Target, AtuA-like ferredoxin-fold domain-containing protein, a bacterial protein whose sequence here may be one domain of it: MRIKLYDIAHSRAGDKGNTLTLSLIPYSAEDYPLLCARVTAEAVSHHLQDIVAGEITRYELPNLPALQFVCQQALTGGVTTSLTMDTHGKSLSYALLEMWVETEVNGQGAMDNG

Starting binder, a minibinder of 66 residues: MSEEEEKSSSEEIKKKVKKQLEDVEKEVAKKAEDDDDDEESIEFMLEILEDAVQDAIEIVLERAEQ

Here is the predicted structure of the unmutated complex.
Amino acid sequence: MRIKLYDIAHSRAGDKGNTLTLSLIPYSAEDYPLLCARVTAEAVSHHLQDIVAGEITRYELPNLPALQFVCQQALTGGVTTSLTMDTHGKSLSYALLEMWVETEVNGQGAMDNG
Amino acid sequence: MSEEEEKSSSEEIKKKVKKQLEDVEKEVAKKAEDDDDDEESIEFMLEILEDAVQDAIEIVLERAEQ
């Protein structure tokens, strides 16, 4: 079963030069392990590949809990020459929250359609 | 009386996250050293990370007040 991130988490975005940051904060701490398992730097990089040209690094903050993503060189042409992100972070955080995540690792056999 | 509990809880979260941030900053600096990044680039990355973590702390504290 797949859900969108906006169902279980909040995201905020920030920018500094060509680098963007994305916070991903679960509404419930119970969902933090799911976010860790599914929302990897690789998954985020693939999901945002049309927006982020550089490396995405994930940092874990389990004491919040939250995940932080640092996206280097976030725009192909650089932030200084582009208007593709008019609000510079709102669009990116909304784009992240549209990501689909699988809620169960064993959903293929455990789904009950009875 | 709930003021004292809120202050203690808030400081506890900040302390724990600040310690985590220190560990993450060490990893960023080590990776940057291995990649031959200059000190200015490293400091920029650390500043970005600190700002993002501070924003996340504020979100969590707002929820704790609820």

The binder meets the target with two helices. The target's side of the site is mostly strand: H10, R12, K16, T19, T21, S23, I25, T57, Y59, E60, L61, Q68, V70 and Q72. Loops add G17, Y27, E55, P62, N63 and L64. It is a mixed surface, with basic residues (R12, K16), an acid (E55), exposed aromatics (Y27, Y59) and a greasy patch around L61, P62 and L64.

In the starting design, helix 1 runs along that patch: K16 touches N63, V17 touches L64, Q20 covers L61 and P62, V24 and V28 lie against Y59, and K31 forms a salt bridge with E55. Helix 2 sets F44 on K16, M45 on V70, I48 on T21, I59 on I25, V60 on L64 and R63 on Y27, while D55 pairs with R12.

Nothing here was tested at the bench: the structures are computed, and so is every effect on binding. Each round changes the best design so far, and the reader can guess before reading the result.

## Round 1: Q20D

Position 20 is on helix 1, where a neutral glutamine lies over the target's L61 and P62. Could Q20D boost the binder's predicted affinity for the target?

Result: Yes, it likely boosts binding, and by a wide margin. Q20D becomes the best design so far. D20 still covers L61 and P62, and it now also reaches N63, with hydrogen bonds to that residue's side chain and backbone. The pose shifts, and L49 on helix 2 gains contact with V70. A short, charged acid probably suits the polar N63 better than glutamine does.

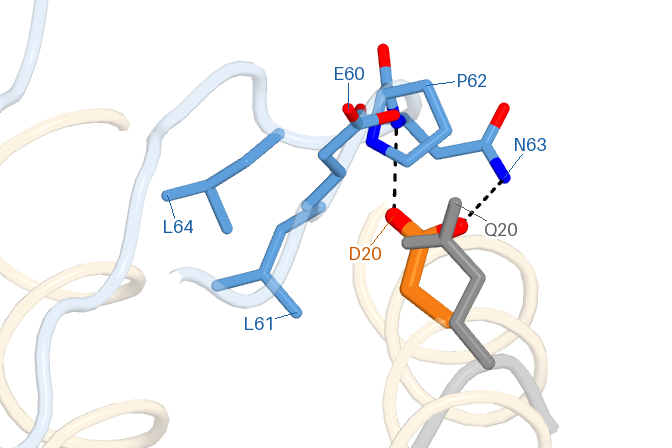
Q20D with the target's E60, L61, P62, N63 and L64; the old side chain is gray, the new one orange and the target's residues blue. Here and below, any dashes link polar atoms that lie close in one sampled model; the text counts only contacts that most of the models share.

## Round 2: D55E

D55, on helix 2, forms a salt bridge with the target's R12. The mutation keeps the charge and lengthens the side chain. Pick the right word for the D55E variant's predicted binding: stronger or weaker?

Result: Neither; about equal, so the best design so far keeps D55. E55 touches R12 and forms the same salt bridge. Either acid seems able to answer the arginine's positive charge.

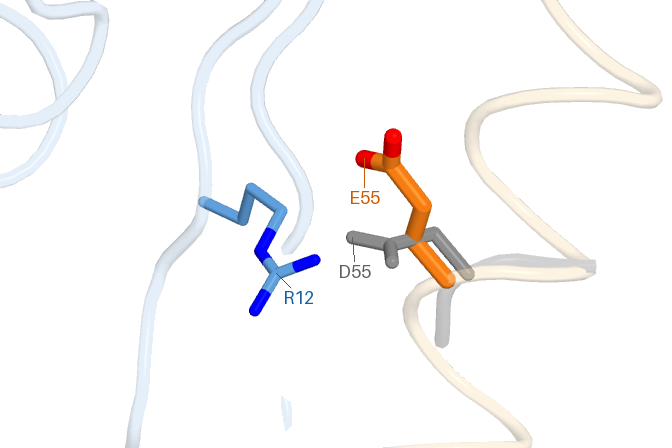
D55E beside the target's R12.

## Round 3: I48L

I48 sits on helix 2 against the target's K16, T19 and T21. Would I48L strengthen how the binder grips the target?

Result: No, binding is expected to stay roughly where it was, and I48 remains. L48 touches the same three residues, and R63 picks up a hydrogen bond to the backbone of P26. Isoleucine and leucine are equally greasy and alike in size, which probably explains the tie.

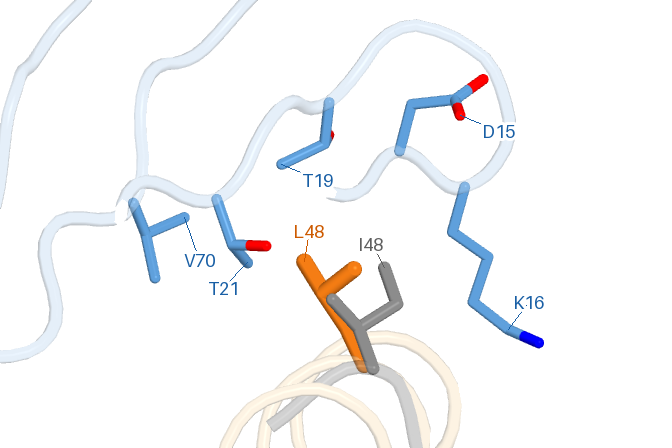
I48L with the target's D15, K16, T19, T21 and V70.

## Round 4: L61M

L61 of the binder, not to be confused with the target's own L61, is on helix 2 and has no lasting contact with the target. Could L61M boost the predicted binding?

Result: No, binding likely stays level, and the design is not updated. M61 finds no lasting contact either. One greasy side chain replaces another without touching the target, so little change is unsurprising.

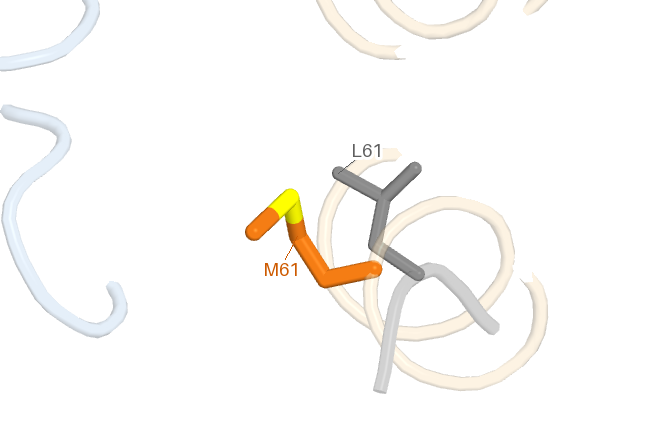
L61M, with the old binder laid onto the new pose; no target residue is close enough to be drawn.

## Round 5: K16S

The binder's K16, near the start of helix 1, touches the target's N63 and also hydrogen-bonds to it through its own backbone. Pick the right word for the K16S variant's predicted binding: stronger or weaker?

Result: Neither; about equal. K16 stays in the best design so far. S16 keeps both the touch and the backbone hydrogen bond, and R63 gains a bond to the backbone of P26. Because the bond to N63 comes from the backbone, it probably depends little on which side chain is present.

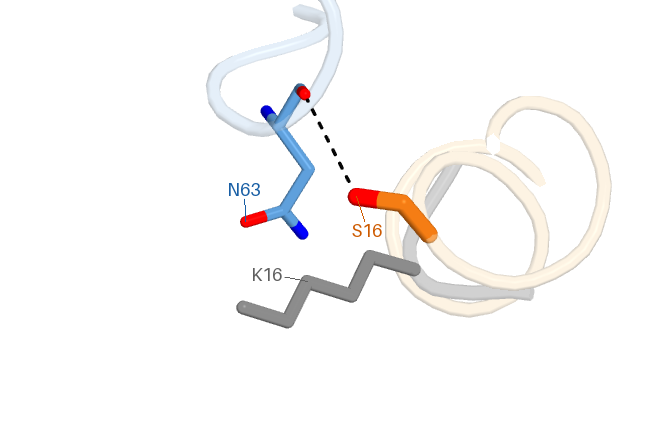
K16S beside the target's N63.

## Round 6: K16Q

The same position is tried with a longer, neutral polar side chain. Would K16Q strengthen how the binder grips the target?

Result: No, the model expects binding to stay roughly where it was, so K16 is kept again. This time the binder settles in a different pose, and Q16 has no lasting contact with the target. The contacts at this position don't explain why the prediction holds level.

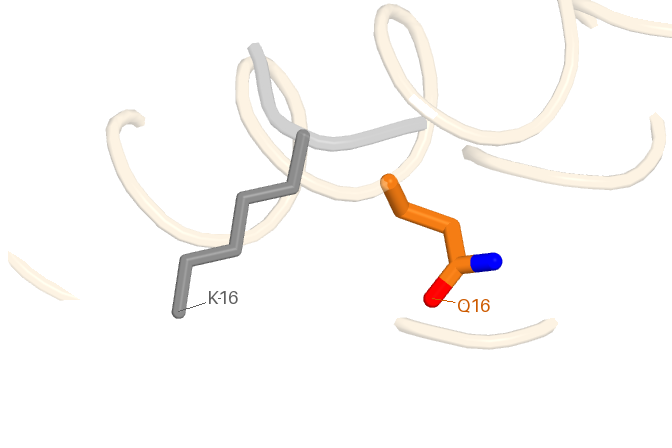
K16Q, with the old binder laid onto the new pose; no target residue is close enough to be drawn.

## Round 7: F44L

F44, at the start of helix 2, lies against the target's K16. Could F44L boost the binder's predicted affinity?

Result: No, binding likely stays level, and F44 is retained. The smaller L44 loses its lasting contact with K16, while R63 gains hydrogen bonds to the backbones of P26 and Y27. Those gains may offset the loss, though the contacts alone can't settle it.

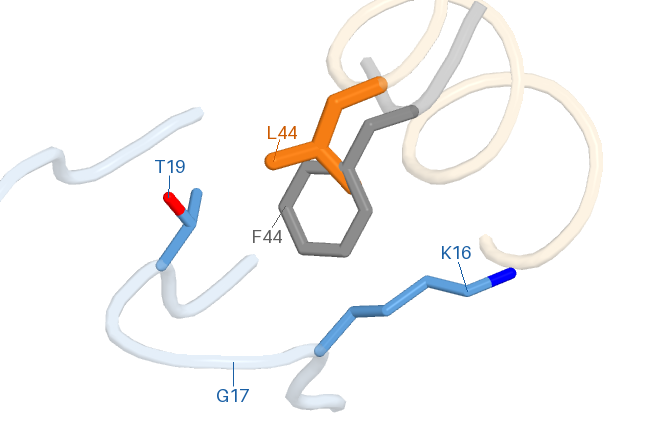
F44L with the target's K16, G17 and T19.

## Round 8: V24I

V24 is in the middle of helix 1, against the target's Y59. The mutation makes the side chain slightly larger. Pick the right word for the V24I variant's predicted binding: stronger or weaker?

Result: Neither; about equal, and V24 stays. The pose shifts, I24 no longer holds Y59, and K31 loses its salt bridge with E55. On contacts alone one might expect a drop, so they leave this tie unexplained.

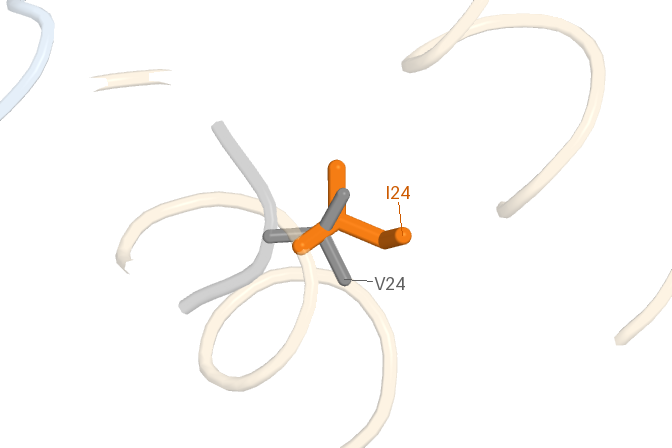
V24I, with the old binder laid onto the new pose; no target residue is close enough to be drawn.

## Round 9: D20F

Position 20 comes up again. D20 touches the target's L61, P62 and N63 and hydrogen-bonds to N63. Phenylalanine is large, greasy and uncharged. Would D20F strengthen how the binder grips the target?

Result: No, it is predicted to weaken the grip severely. D20 remains. The binder moves to a different pose, and F20 has no lasting contact with the target. Phenylalanine's side chain can't form the hydrogen bonds that D20 makes to N63, which probably contributes to the loss.

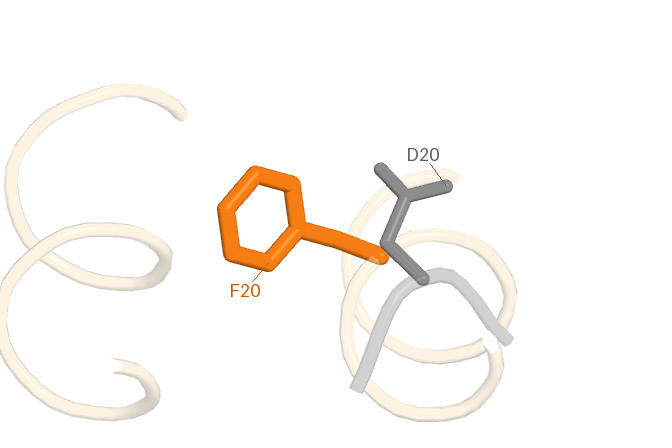
D20F, with the old binder laid onto the new pose; no target residue is close enough to be drawn.

## Round 10: K31L

K31, toward the end of helix 1, forms a salt bridge with the target's E55. Could K31L boost the binder's predicted affinity?

Result: No, the mutation is predicted to make binding weaker, and the best design so far keeps its lysine. L31 makes no lasting contact. A neutral, greasy side chain can't pair with the acid at E55, which is the likely reason for the drop.

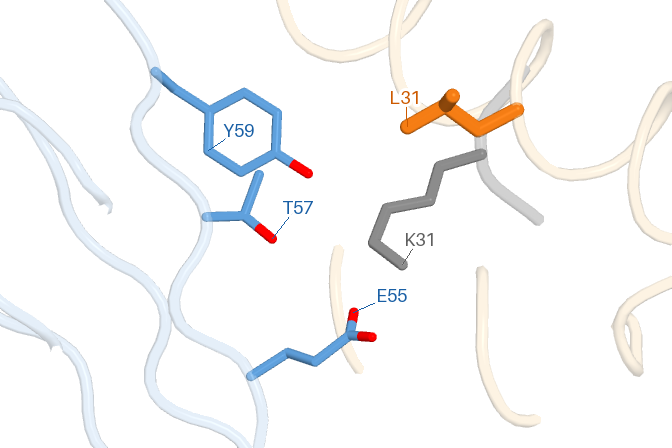
K31L with the target's E55, T57 and Y59.

## Round 11: A52Y

A52 is on helix 2, where it comes only lightly near the target's T21, S23 and Q68. Tyrosine is far bulkier. Pick the right word for the A52Y variant's predicted binding: stronger or weaker?

Result: Weaker, so A52 stays. Y52 does press against T21, and its backbone hydrogen-bonds to Q68, yet the extra contact brings no predicted benefit. The side chain may simply be too large for this spot.

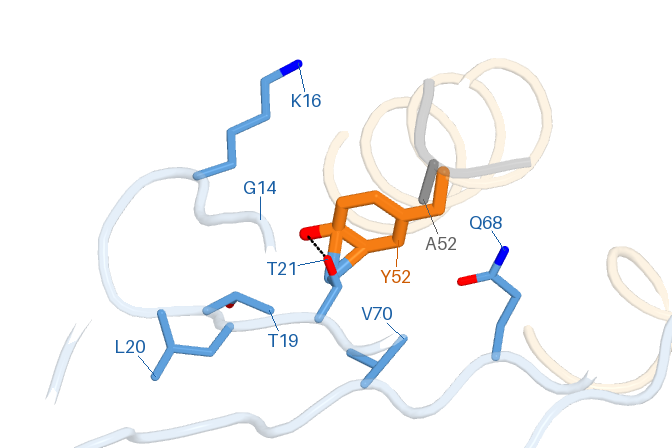
A52Y with the target's G14, K16, T19, L20, T21, Q68 and V70.

## Round 12: E47A

E47, on helix 2, forms a salt bridge with the target's K16. Alanine removes both the charge and the reach. Would E47A strengthen how the binder grips the target?

Result: No, binding is predicted to stay roughly where it was, and E47 is kept. A47 is left with only a faint contact with K16, while R63 gains a hydrogen bond to the backbone of P26. This salt bridge seems to add little by itself.

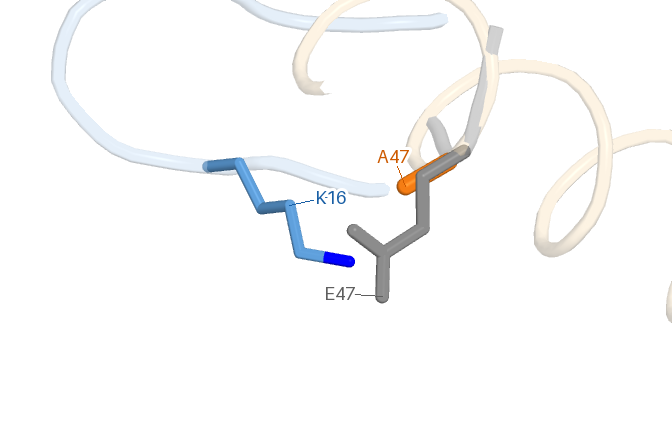
E47A beside the target's K16.

## Round 13: E47P/D55Y/I57V

Three helix 2 positions change together. E47 pairs with the target's K16, D55 pairs with R12, and I57 touches L64. Could E47P/D55Y/I57V boost the binder's predicted affinity?

Result: No, the combination is predicted to weaken binding, and none of the three is carried forward. P47 and Y55 have no lasting contact, so both salt bridges are gone, while V57 still touches L64. Losing two charge pairings may be part of the cause, but the round can't say which mutation does the harm.

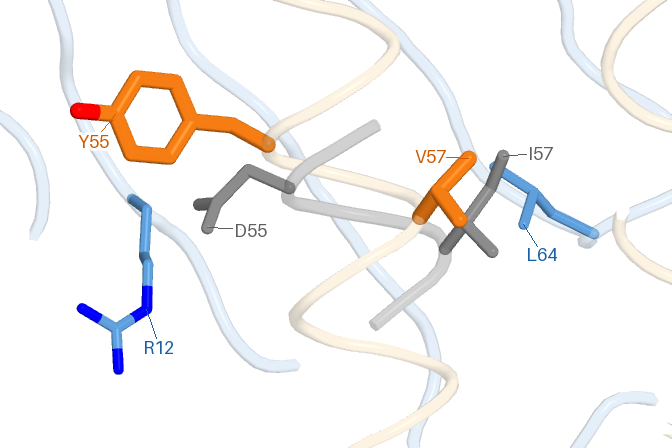
D55Y and I57V with the target's R12 and L64.

## Round 14: S10K/V17T/I59W

S10, on helix 1, has no lasting contact with the target. V17, also on helix 1, touches L64. I59, on helix 2, touches H10 and R12. Pick the right word for the S10K/V17T/I59W variant's predicted binding: stronger or weaker?

Result: Stronger, and all three mutations enter the best design so far. K10 still touches nothing lastingly, and T17 stays on L64. W59 covers H10, R12, I25 and Y27 and hydrogen-bonds to H10. Elsewhere, D20 gains a bond to the backbone of L64, R63 one to the backbone of Y27, and A52 now rests on T21. The broad tryptophan shows the clearest new contacts, but the three mutations were not separated.

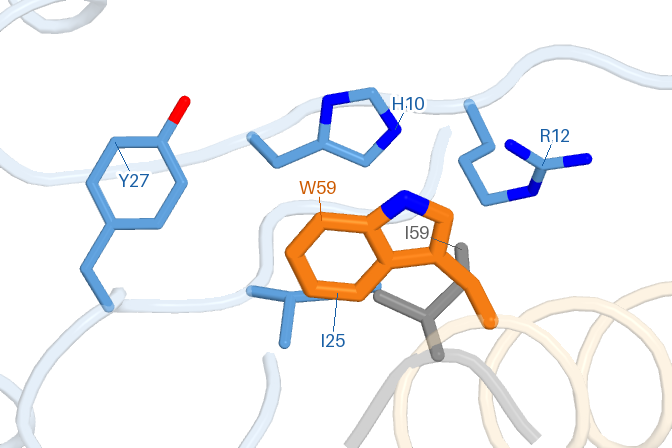
I59W with the target's H10, R12, I25 and Y27.

## Round 15: R63Y

R63, near the end of helix 2, touches the target's Y27 and hydrogen-bonds to its backbone. Tyrosine swaps the positive charge for an aromatic ring. Would R63Y strengthen how the binder grips the target?

Result: Yes, it is predicted to strengthen binding, and R63Y joins the best design so far. Y63 still lies against Y27 but gives up the hydrogen bond. D20 loses its bond to the backbone of L64, and A56 its contact with I25. The gain comes despite fewer listed contacts; one aromatic ring against another may suit this spot better than arginine.

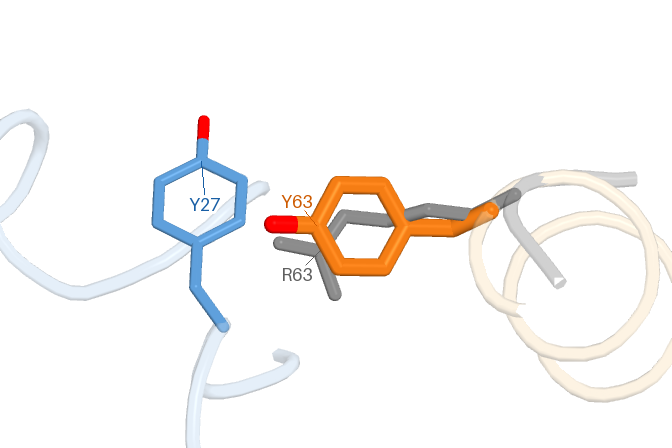
R63Y beside the target's Y27.

## Round 16: K31Q/F44W/I57V

K31 pairs with the target's E55, F44 lies against K16, and I57 only grazes L64. Could K31Q/F44W/I57V boost the binder's predicted affinity?

Result: No, the model predicts weaker binding, and the best design so far is unchanged. Q31 has no lasting contact, while W44 and V57 touch what their predecessors touched. D20 regains its bond to the backbone of L64. The lost charge pairing at E55 is a plausible cause, though the three mutations came together.

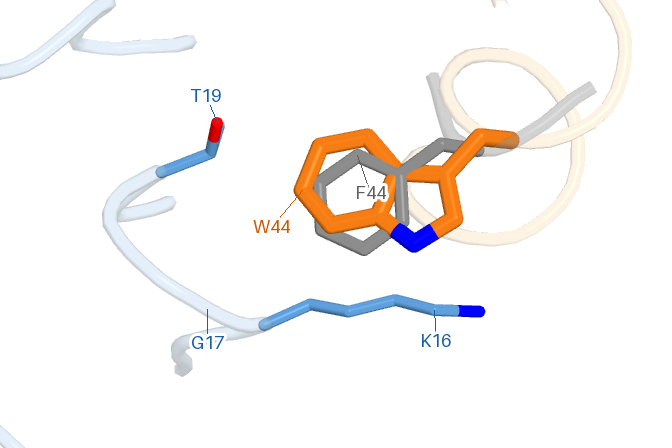
F44W with the target's K16, G17 and T19.

## Round 17: E27K/V53F/W59T

E27, on helix 1, touches the target's Y59. V53 and W59 are on helix 2: V53 touches L61, and W59 covers H10, R12, I25 and Y27. Pick the right word for the E27K/V53F/W59T variant's predicted binding: stronger or weaker?

Result: Weaker, by a large margin, so none of the three is adopted. K27 and F53 keep their contacts. T59 holds only R12 and I25, with a hydrogen bond to R12. T17 gains N63, D20 the backbone of L64, and Y63 a hydrogen bond to H10. The small threonine covers much less than tryptophan did, a likely part of the loss, but the trio can't be untangled.

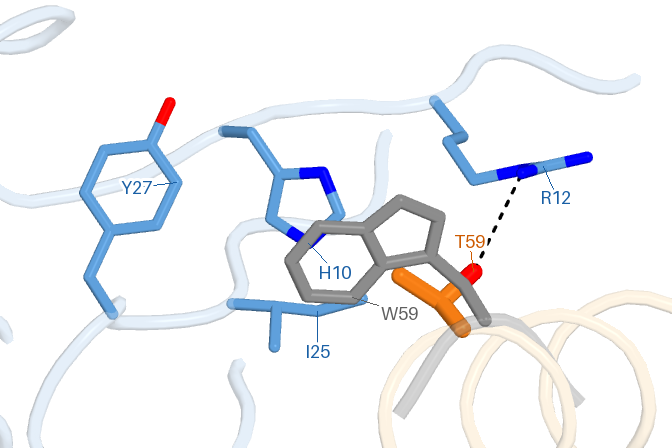
W59T with the target's H10, R12, I25 and Y27.

## Round 18: K16R

The binder's K16 now touches N63 without the backbone hydrogen bond it had earlier. Arginine keeps the positive charge. Would K16R strengthen how the binder grips the target?

Result: No, it is expected to weaken the grip, and K16 stays. Yet R16 still touches N63 and adds a hydrogen bond to its backbone, and D20 gains one to the backbone of L64. The contacts don't explain the drop.

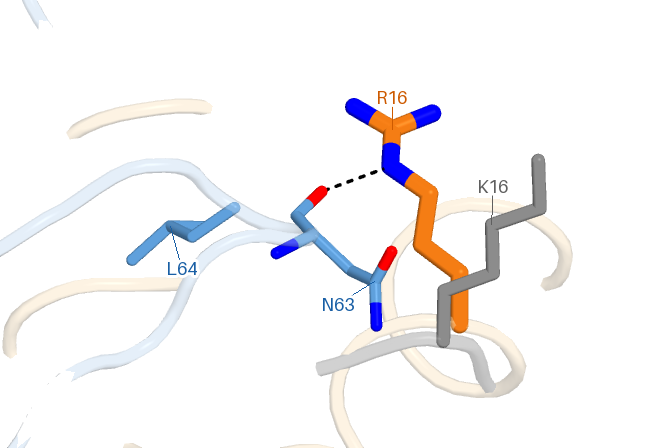
K16R with the target's N63 and L64.

## Round 19: K16Y/E47F/I48R

On helix 1, K16 touches the target's N63. On helix 2, E47 pairs with the target's K16, and I48 lies against K16, T19 and T21. Could K16Y/E47F/I48R boost the binder's predicted affinity?

Result: No, binding is predicted to become drastically weaker. The best design so far stands. The model can't place this variant reliably, so its contacts can't be read. Two of the mutations remove a negative charge and add a positive one near the target's basic K16, which may be part of the trouble, but the three were never separated.

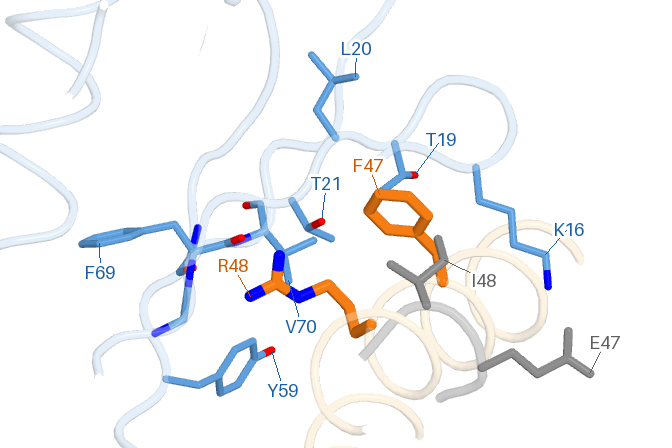
I48R and E47F, with the variant laid onto the earlier design's pose, and the target's K16, T19, L20, T21, T57, Y59, Q68, F69 and V70.

## Where the design ends up

The overall best is the design from round 15, which carries Q20D, S10K, V17T, I59W and R63Y. It is predicted to bind far more strongly than the start, through an interface the model is confident about.

Final binder: MSEEEEKSSKEEIKKKTKKDLEDVEKEVAKKAEDDDDDEESIEFMLEILEDAVQDAIEWVLEYAEQ

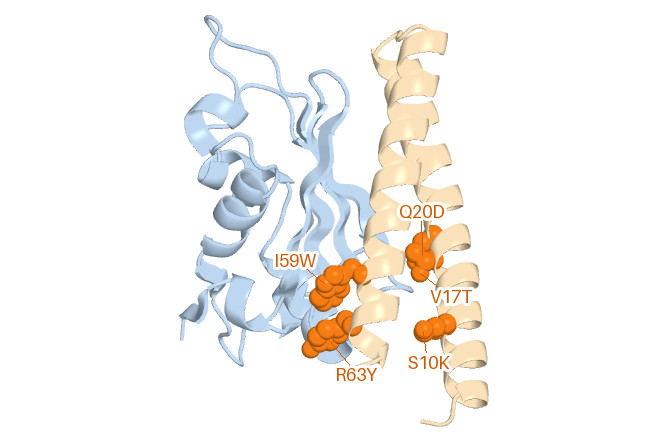
The whole final complex, with the target pale blue, the binder pale orange and the side chains that differ from the start shown as orange spheres.

## What this target wants from a binder

The predictions favor an acid at position 20 above all. Aspartate there meets the target's N63 while covering L61 and P62; in the predictions it beats both glutamine and phenylalanine by a wide margin, each tested alone.

At the far end of helix 2, they favor aromatic side chains around the target's Y27. Tyrosine at 63 improves on arginine by itself. Tryptophan at 59 reaches H10, R12, I25 and Y27, but it arrived with two other mutations and its replacement was tried only alongside two others, so its share is likely rather than proven.

Charges should answer the target's own. Lysine at 31 suits E55, and leucine there is predicted to cost binding, although V24I lost the same salt bridge without a visible penalty. At 55, aspartate and glutamate are predicted to serve R12 equally well. The pairing of E47 with the target's K16 looks dispensable, since alanine does as well. The binder's D35 sits close to E55, two like charges that no round tested.

Where helix 2 crosses the strands, a modest greasy residue suits position 48, with isoleucine and leucine equal, and a small one suits 52, where tyrosine is predicted to hurt. Along helix 1, V24 and V28 lie on Y59, and isoleucine does as well at 24, even though it loses that contact.

Position 16 gives a less tidy lesson. Serine and glutamine matched lysine in earlier designs, but arginine fell behind in the later one despite an added hydrogen bond. More contacts do not guarantee a better prediction.

What to avoid, then, is a bulky greasy group at 20, a large ring at 52 and the loss of positive charge at 31. Proline at 47, tyrosine at 55 and arginine at 48 appeared only in combinations predicted to be weaker, so they call for caution rather than a verdict.